User: A leucine on the last helix of the target, a GSKIP domain-containing protein, lies surrounded by the nonpolar side chains of a 70-residue minibinder.

The target is MSEEKVLDAENWRNEARSVINDVSNHVKTIEISASSANDDGHIYLNVTTLENANYCVELSAAGFRIVGVSHDANDLDDGERYETPYALLGKISASFRRSFADELMSKLKRAAE

The starting binder is RRRLRIIREKYEEEIRRLREKVRRKLREKFPDYSEEVIEELTDILVDPFIKMYGPEEYDEAVDEFMRGYR

Predicted structure:
């Protein structure tokens, strides 16, 4: 058992909560999966996009990966890994990309005034 | 947050080039803005690009964004 495993279980939940807070305005729902195989090295997030598409996302040291096309599903092995939740969500959700860009434009307009 | 810090450390040179390109494009587009305003806009833009793109995508992402920014 690696020394990271025991300390990282709580840290991975905190990282997942940080991810949730960072992207929650750009999705319908995102929350930690209660029924997926969360462990000391992996945590799973159930996402509903603004388009009402459902996904289960794996968060680990290797990054973010889609592991299911429904909540609590973990049956996909071949998904691309992304370094940030923004890159993953931006790839699968055009409404995420638009919502994120709209927020950026608002910040730019305010700063330019 | 932890991943953004790791990304910033891992791609420090690429992010520096990204920042320089964003600053240059903003000066071209808004020649009347002060350097202080240009720097603030640069700071606002760089973070989202780091979040959304990998380093090999930065150049095209900036060019595409600037074509749409009005």
């Amino acid at each position: 058992m690696s020394e990271e495993k025991v300390l990282d279980a709580e840290n991975w939940r905190n990282e997942a909560r940080s991810v949730i807070n960072d992207v929650s305005n750009h999705v319908k729902t995102i929350e930690i999966s209660a029924s997926s195989a969360n462990d000391d090295g992996h945590i799973y997030l159930n996402v509903t996009t603004l388009e009402n598409a459902n996904y289960c996302v794996e968060l680990s040291a290797a990054g973010f990966r889609i592991v299911g096309v429904s909540h609590d599903a973990n049956d996909l092995d071949d998904g691309e890994r992304y370094e940030t939740p923004y890159a993953l969500l931006g790839k699968i959700s055009a409404s995420f990309r638009r919502s994120f860009a709209d927020e950026l434009m608002s910040k730019l307009k305010r700063a330019a005034e | 947050r932890r991943r953004l810090r790791i990304i910033r450390e891992k791609y420090e040179e690429e992010i520096r080039r990204l920042r320089e390109k964003v600053r240059r494009k903003l000066r071209e587009k808004f020649p009347d803005y002060s350097e202080e305003v240009i720097e603030e806009l640069t700071d606002i833009l760089v973070d989202p690009f780091i979040k959304m793109y990998g380093p090999e995508e930065y150049d095209e992402a900036v060019d595409e964004f600037m074509r749409g920014y009005r």

What is the evidence for comparing candidates?

Model: Structures and rankings alike are computed, with no laboratory measurement behind them. That leucine is target Leu108, which forms a nonpolar strip with Phe100, Leu104 and Met105. Binder helices 2 and 3 cover the strip, while helix 1 reaches the target loop holding Glu83. Each candidate is compared with the current lead, initially the starting binder.

User: What does I7Y do in helix 1?

Model: It ranks worse. Binder Ile7 grazes target Glu83 and Thr84, and tyrosine yields no reliable bound structure, so its contacts are unknown.

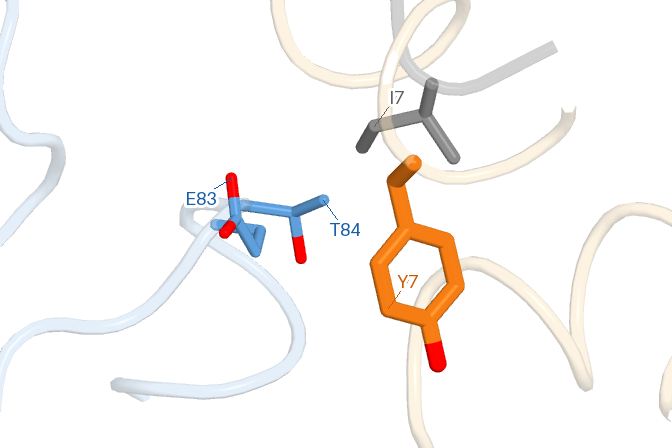
I7Y near target Glu83 and Thr84, with the old side chain gray, the new one orange and target residues blue. In every panel, a dashed line is a polar contact in that particular model; the text follows the consensus of the predictions, so the two can differ.

User: And L4Q, a turn earlier?

Model: The calculation disfavors it. Binder Leu4 brushes target Thr84, whereas glutamine finds no lasting partner. Binder Met52 picks up target Phe96, apparently without compensating.

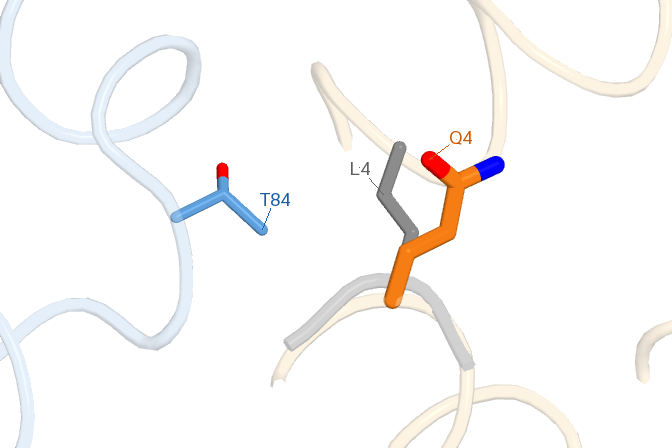
L4Q beside target Thr84.

User: What about F65V in helix 3?

Model: Predicted affinity decreases sharply. Binder Phe65 rests against target Leu104, Met105 and Leu108, and with valine the complex cannot be modelled confidently. Valine may be too short to span that patch.

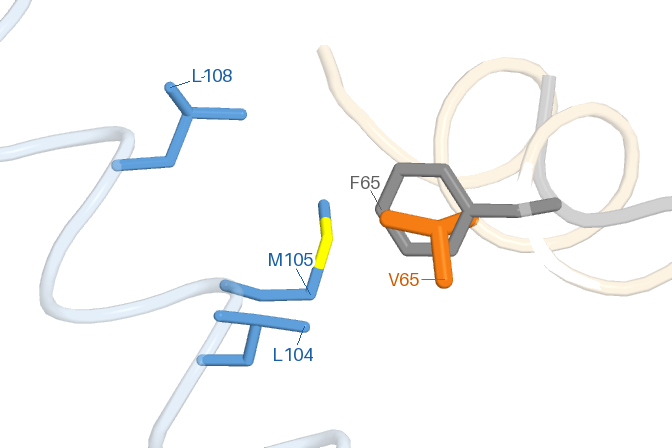
F65V with target Leu104, Met105 and Leu108.

User: How does R1S fare at the N-terminus?

Model: It ranks far better and becomes the current lead. Binder Arg1 skims target Glu15, Ser18 and Asp22; serine skims only the latter two. Binder Arg3 gains a hydrogen bond to the target's Glu83 backbone, while binder Phe65 loses target Leu104. A smaller residue may help helix 1 settle.

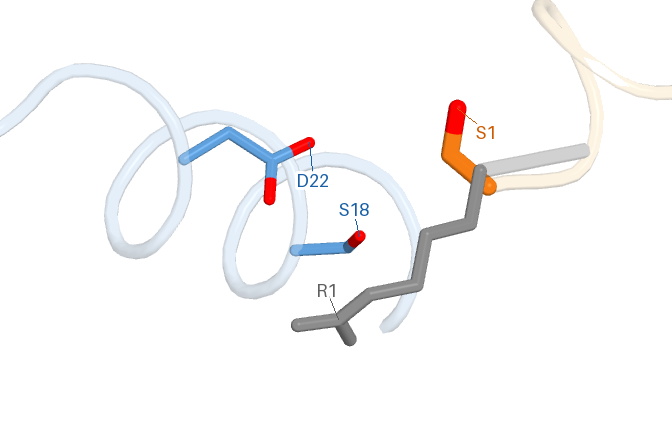
R1S near target Ser18 and Asp22.

User: What happens with Y69L in the C-terminal loop?

Model: This candidate ranks worse. Binder Tyr69 covers target Met105 and Leu108, but leucine reaches only Met105, possibly leaving the strip more exposed.

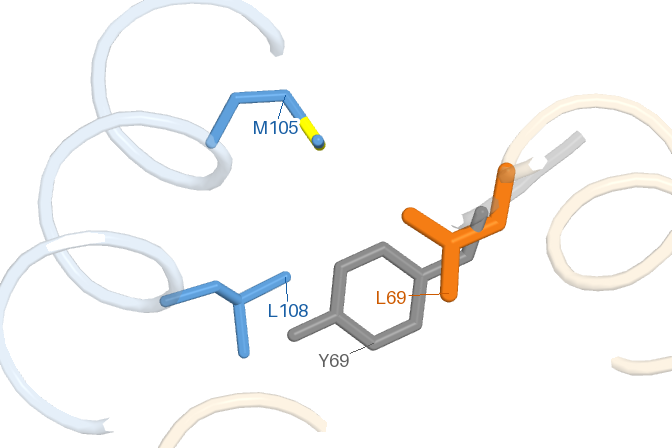
Y69L beside target Met105 and Leu108.

User: And I7R in helix 1?

Model: Predicted affinity decreases. In the current lead, binder Ile7 leans on target Glu83. Arginine adds a salt bridge there and meets target Thr84, but binder Arg3 loses its bond to the Glu83 backbone. The arginines may compete for that loop.

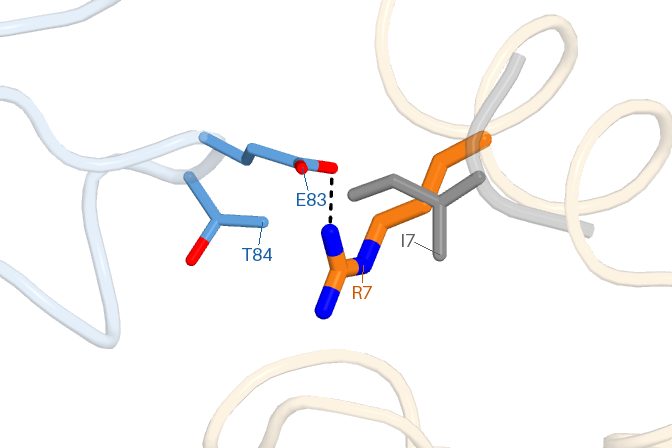
I7R with target Glu83 and Thr84.

User: What does L4N do in the same helix?

Model: It is strongly disfavored by the calculation. Like glutamine, asparagine loses leucine's light touch on target Thr84. Asparagine is also a poorer helix former, which could explain the large penalty.

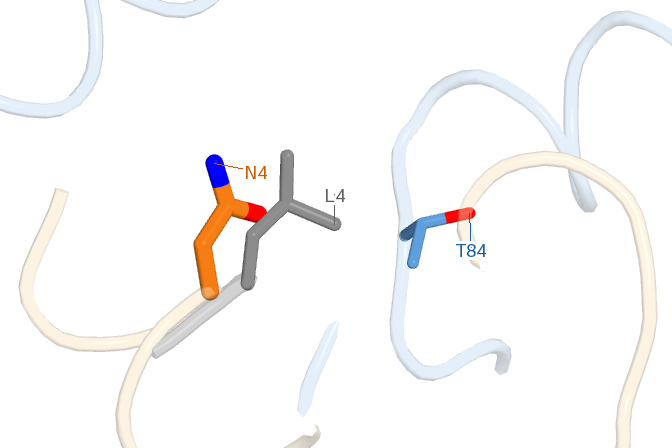
L4N near target Thr84.

User: How about L41N in helix 2?

Model: It ranks worse. Binder Leu41 sits against target Leu108 and Ala111. Asparagine keeps Leu108 but trades Ala111 for target Lys109, hydrogen bonding to its backbone. Binder Tyr33 changes partners, and binder Glu40 also loses Ala111. The new bond seems a poor exchange for nonpolar packing.

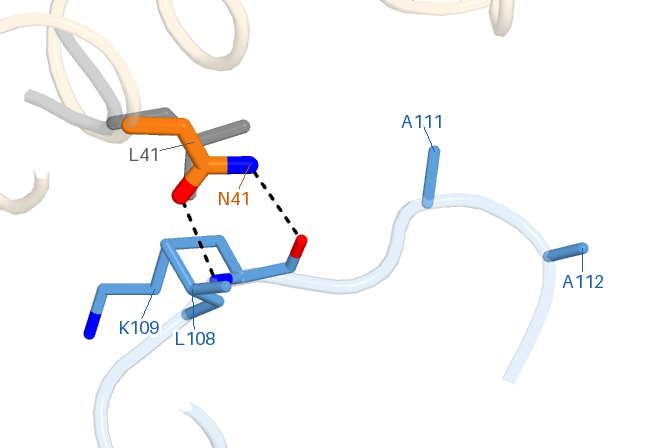
L41N among target Leu108, Lys109, Ala111 and Ala112.

User: And Y69F, near the C-terminus?

Model: Predicted affinity decreases greatly. Phenylalanine retains tyrosine's contacts with target Met105 and Leu108, so those don't explain the drop. Both replacements here lack the hydroxyl, suggesting that it matters.

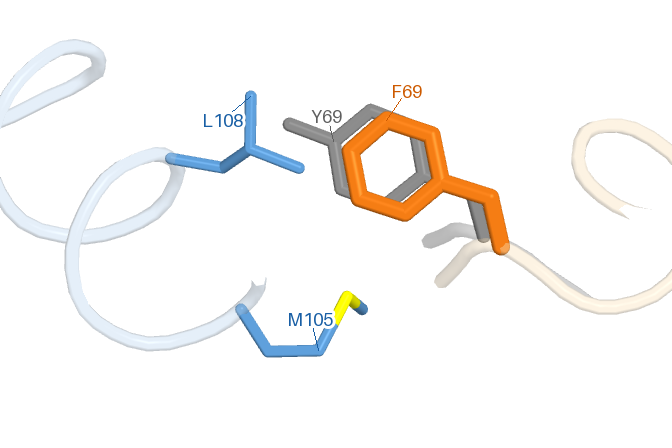
Y69F with target Met105 and Leu108.

User: What comes of Y11D in helix 1?

Model: The candidate ranks far worse. Binder Tyr11 hydrogen bonds to target Glu83, while the shorter aspartate holds no stable contact and may repel that glutamate. Binder Arg3, Glu40 and Ile44 also lose contacts.

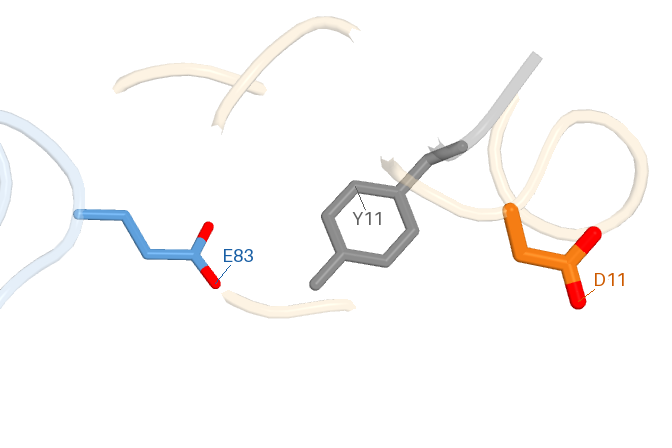
Y11D near target Glu83.

User: And I7T, one turn back?

Model: The calculation heavily disfavors it. Isoleucine's packing against target Glu83 gives way to faint contact with Glu83 and Thr84. Together with tyrosine and arginine, this suggests that a medium-sized, nonpolar side chain fits best.

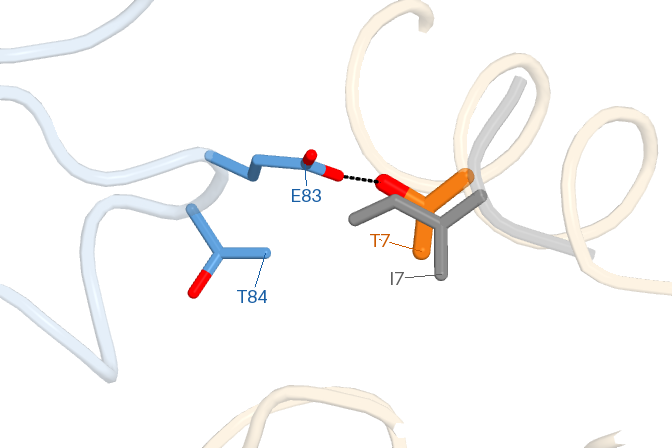
I7T beside target Glu83 and Thr84.

User: How does M52W fare in helix 2?

Model: It ranks much worse. Binder Met52 nestles against target Tyr86 and Phe100, and tryptophan leaves the binder's placement uncertain. Its rigid rings may not fit where flexible methionine does.

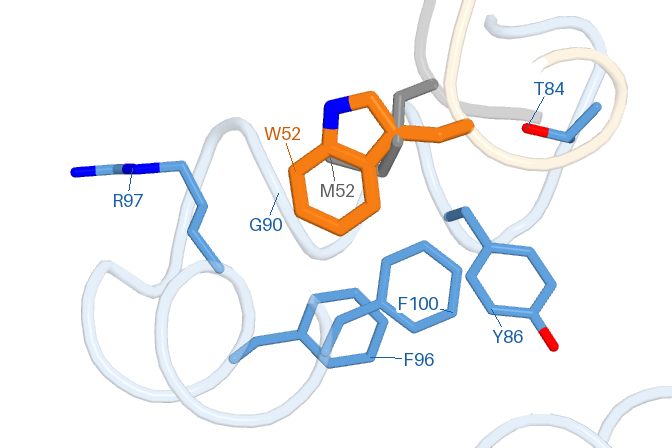
M52W among target Tyr86, Phe96, Phe100 and their neighbors.

User: What about K51M next door?

Model: Predicted affinity decreases steeply. Methionine keeps lysine's backbone hydrogen bond to target Thr84 and its packing against target Tyr86 and Phe100. The contacts offer no explanation, though the lost positive charge might matter on this acidic target.

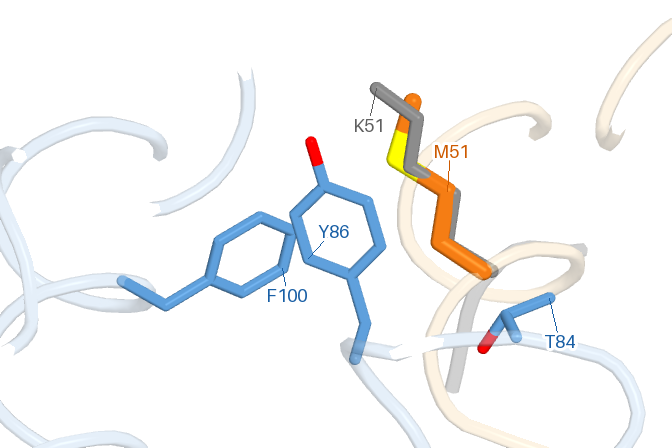
K51M with target Thr84, Tyr86 and Phe100.

User: And M52V?

Model: It ranks far worse. No trustworthy complex emerges to show what replaces methionine's contacts with target Tyr86 and Phe100. Since larger and smaller residues both lose, methionine's long, pliable shape probably counts.

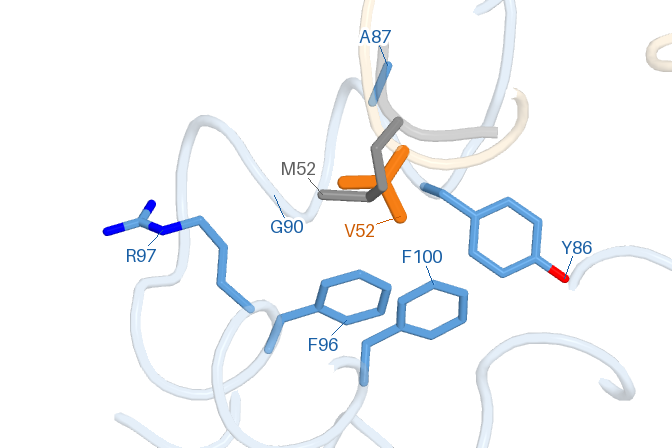
M52V among target Tyr86, Ala87, Phe100 and their neighbors.

User: What does L45F do midway along helix 2?

Model: The calculation strongly disfavors it. Both side chains meet target Leu104 and Leu108, but contacts shift elsewhere: binder Tyr33, Leu41 and Met52 gain some, while binder Arg3 and Glu40 lose some. The extra bulk may nudge the whole binder out of position.

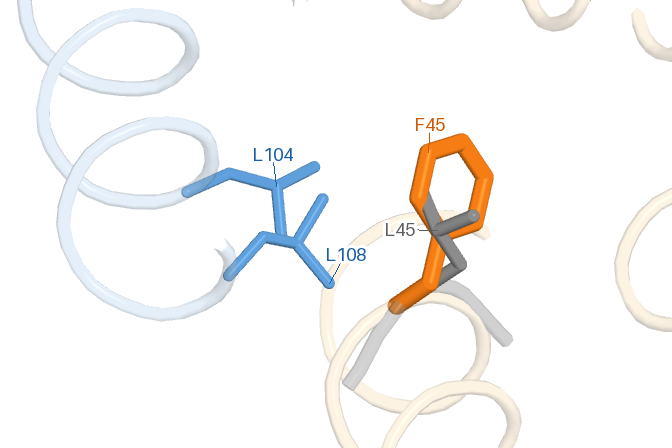
L45F against target Leu104 and Leu108.

User: And V37A, early in that helix?

Model: There is a large decrease in predicted affinity. Binder Val37 only grazes target Ala111 and Ala112. Alanine keeps neither, and binder Tyr33 loses Ala112 too, so valine may brace this corner.

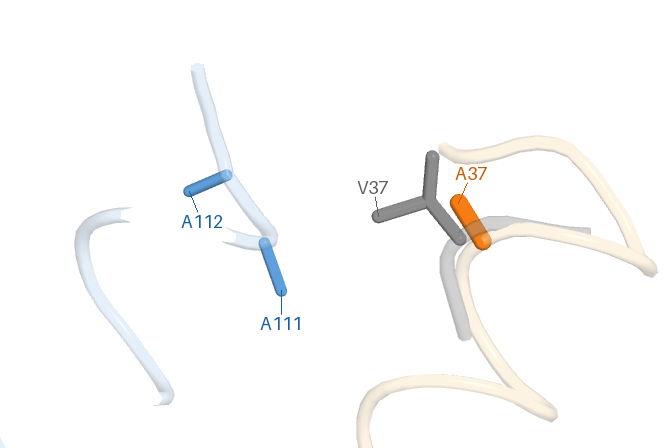
V37A near target Ala111 and Ala112.

User: How about R3Y in helix 1?

Model: It ranks better and joins R1S in the current lead. Binder Arg3 hydrogen bonds to the backbones of target Ala61 and Glu83. Tyrosine instead lies among target Val19, Phe64, Thr84, Pro85 and Tyr86, with a hydrogen bond to target Asp22 and a backbone one to target Glu15. A ring with a polar tip plausibly suits this largely nonpolar pocket with its acidic edge. Binder Ser1 also gains hydrogen bonds to target Ser18 and Asp22, and binder Arg2 meets target Trp12.

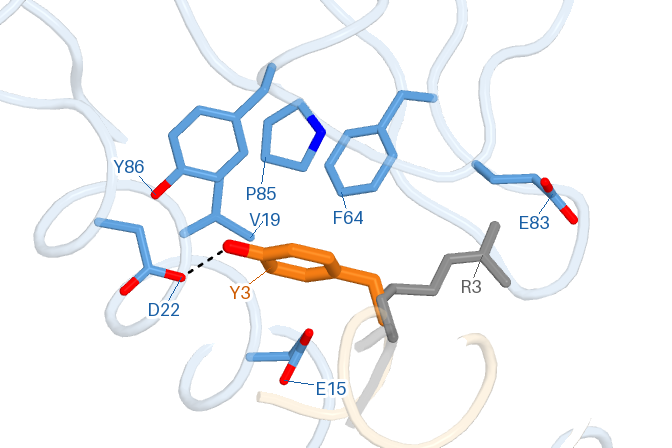
R3Y among target Glu15, Val19, Asp22, Phe64, Glu83, Pro85 and Tyr86.

User: Which candidate is best overall?

Model: R1S/R3Y, which ranks far better than the start and has a confidently predicted interface.

Its sequence is SRYLRIIREKYEEEIRRLREKVRRKLREKFPDYSEEVIEELTDILVDPFIKMYGPEEYDEAVDEFMRGYR

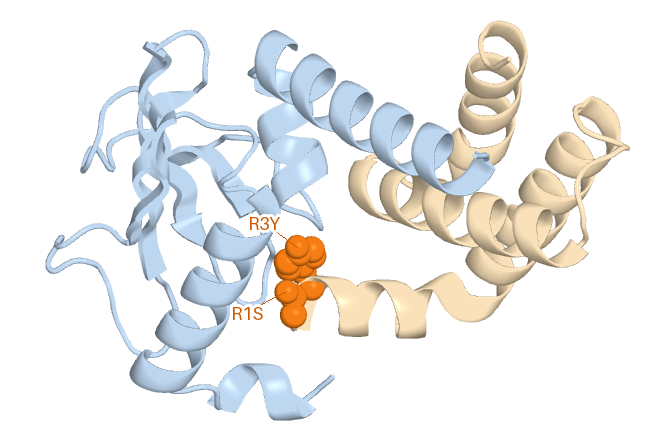
The whole complex, with the target pale blue, the binder pale orange and the R1S/R3Y side chains as orange spheres.

User: What does this target want from a binder?

Model: The predictions favor closely fitted nonpolar cover from target Tyr86 and Phe100 to Leu108, supplied by binder Leu41, Ile44, Leu45, Pro48, Met52, Phe65 and Tyr69, with Val37 at the edge. Around target Glu83 and Thr84, the preferred binder keeps positive Lys10 and Lys51, hydrogen-bonding Tyr11, and aliphatic Leu4 and Ile7. Near target Asp22, small, polar Ser1 and aromatic Tyr3 are favored over the binder's arginines.

The predictions argue against polar replacements at binder positions 4, 7 and 41, an acid at 11, shrinking 37 or 65, enlarging 45, and reshaping 52. They also favor keeping binder Lys51 and Tyr69, even over substitutes that appear to make the same contacts.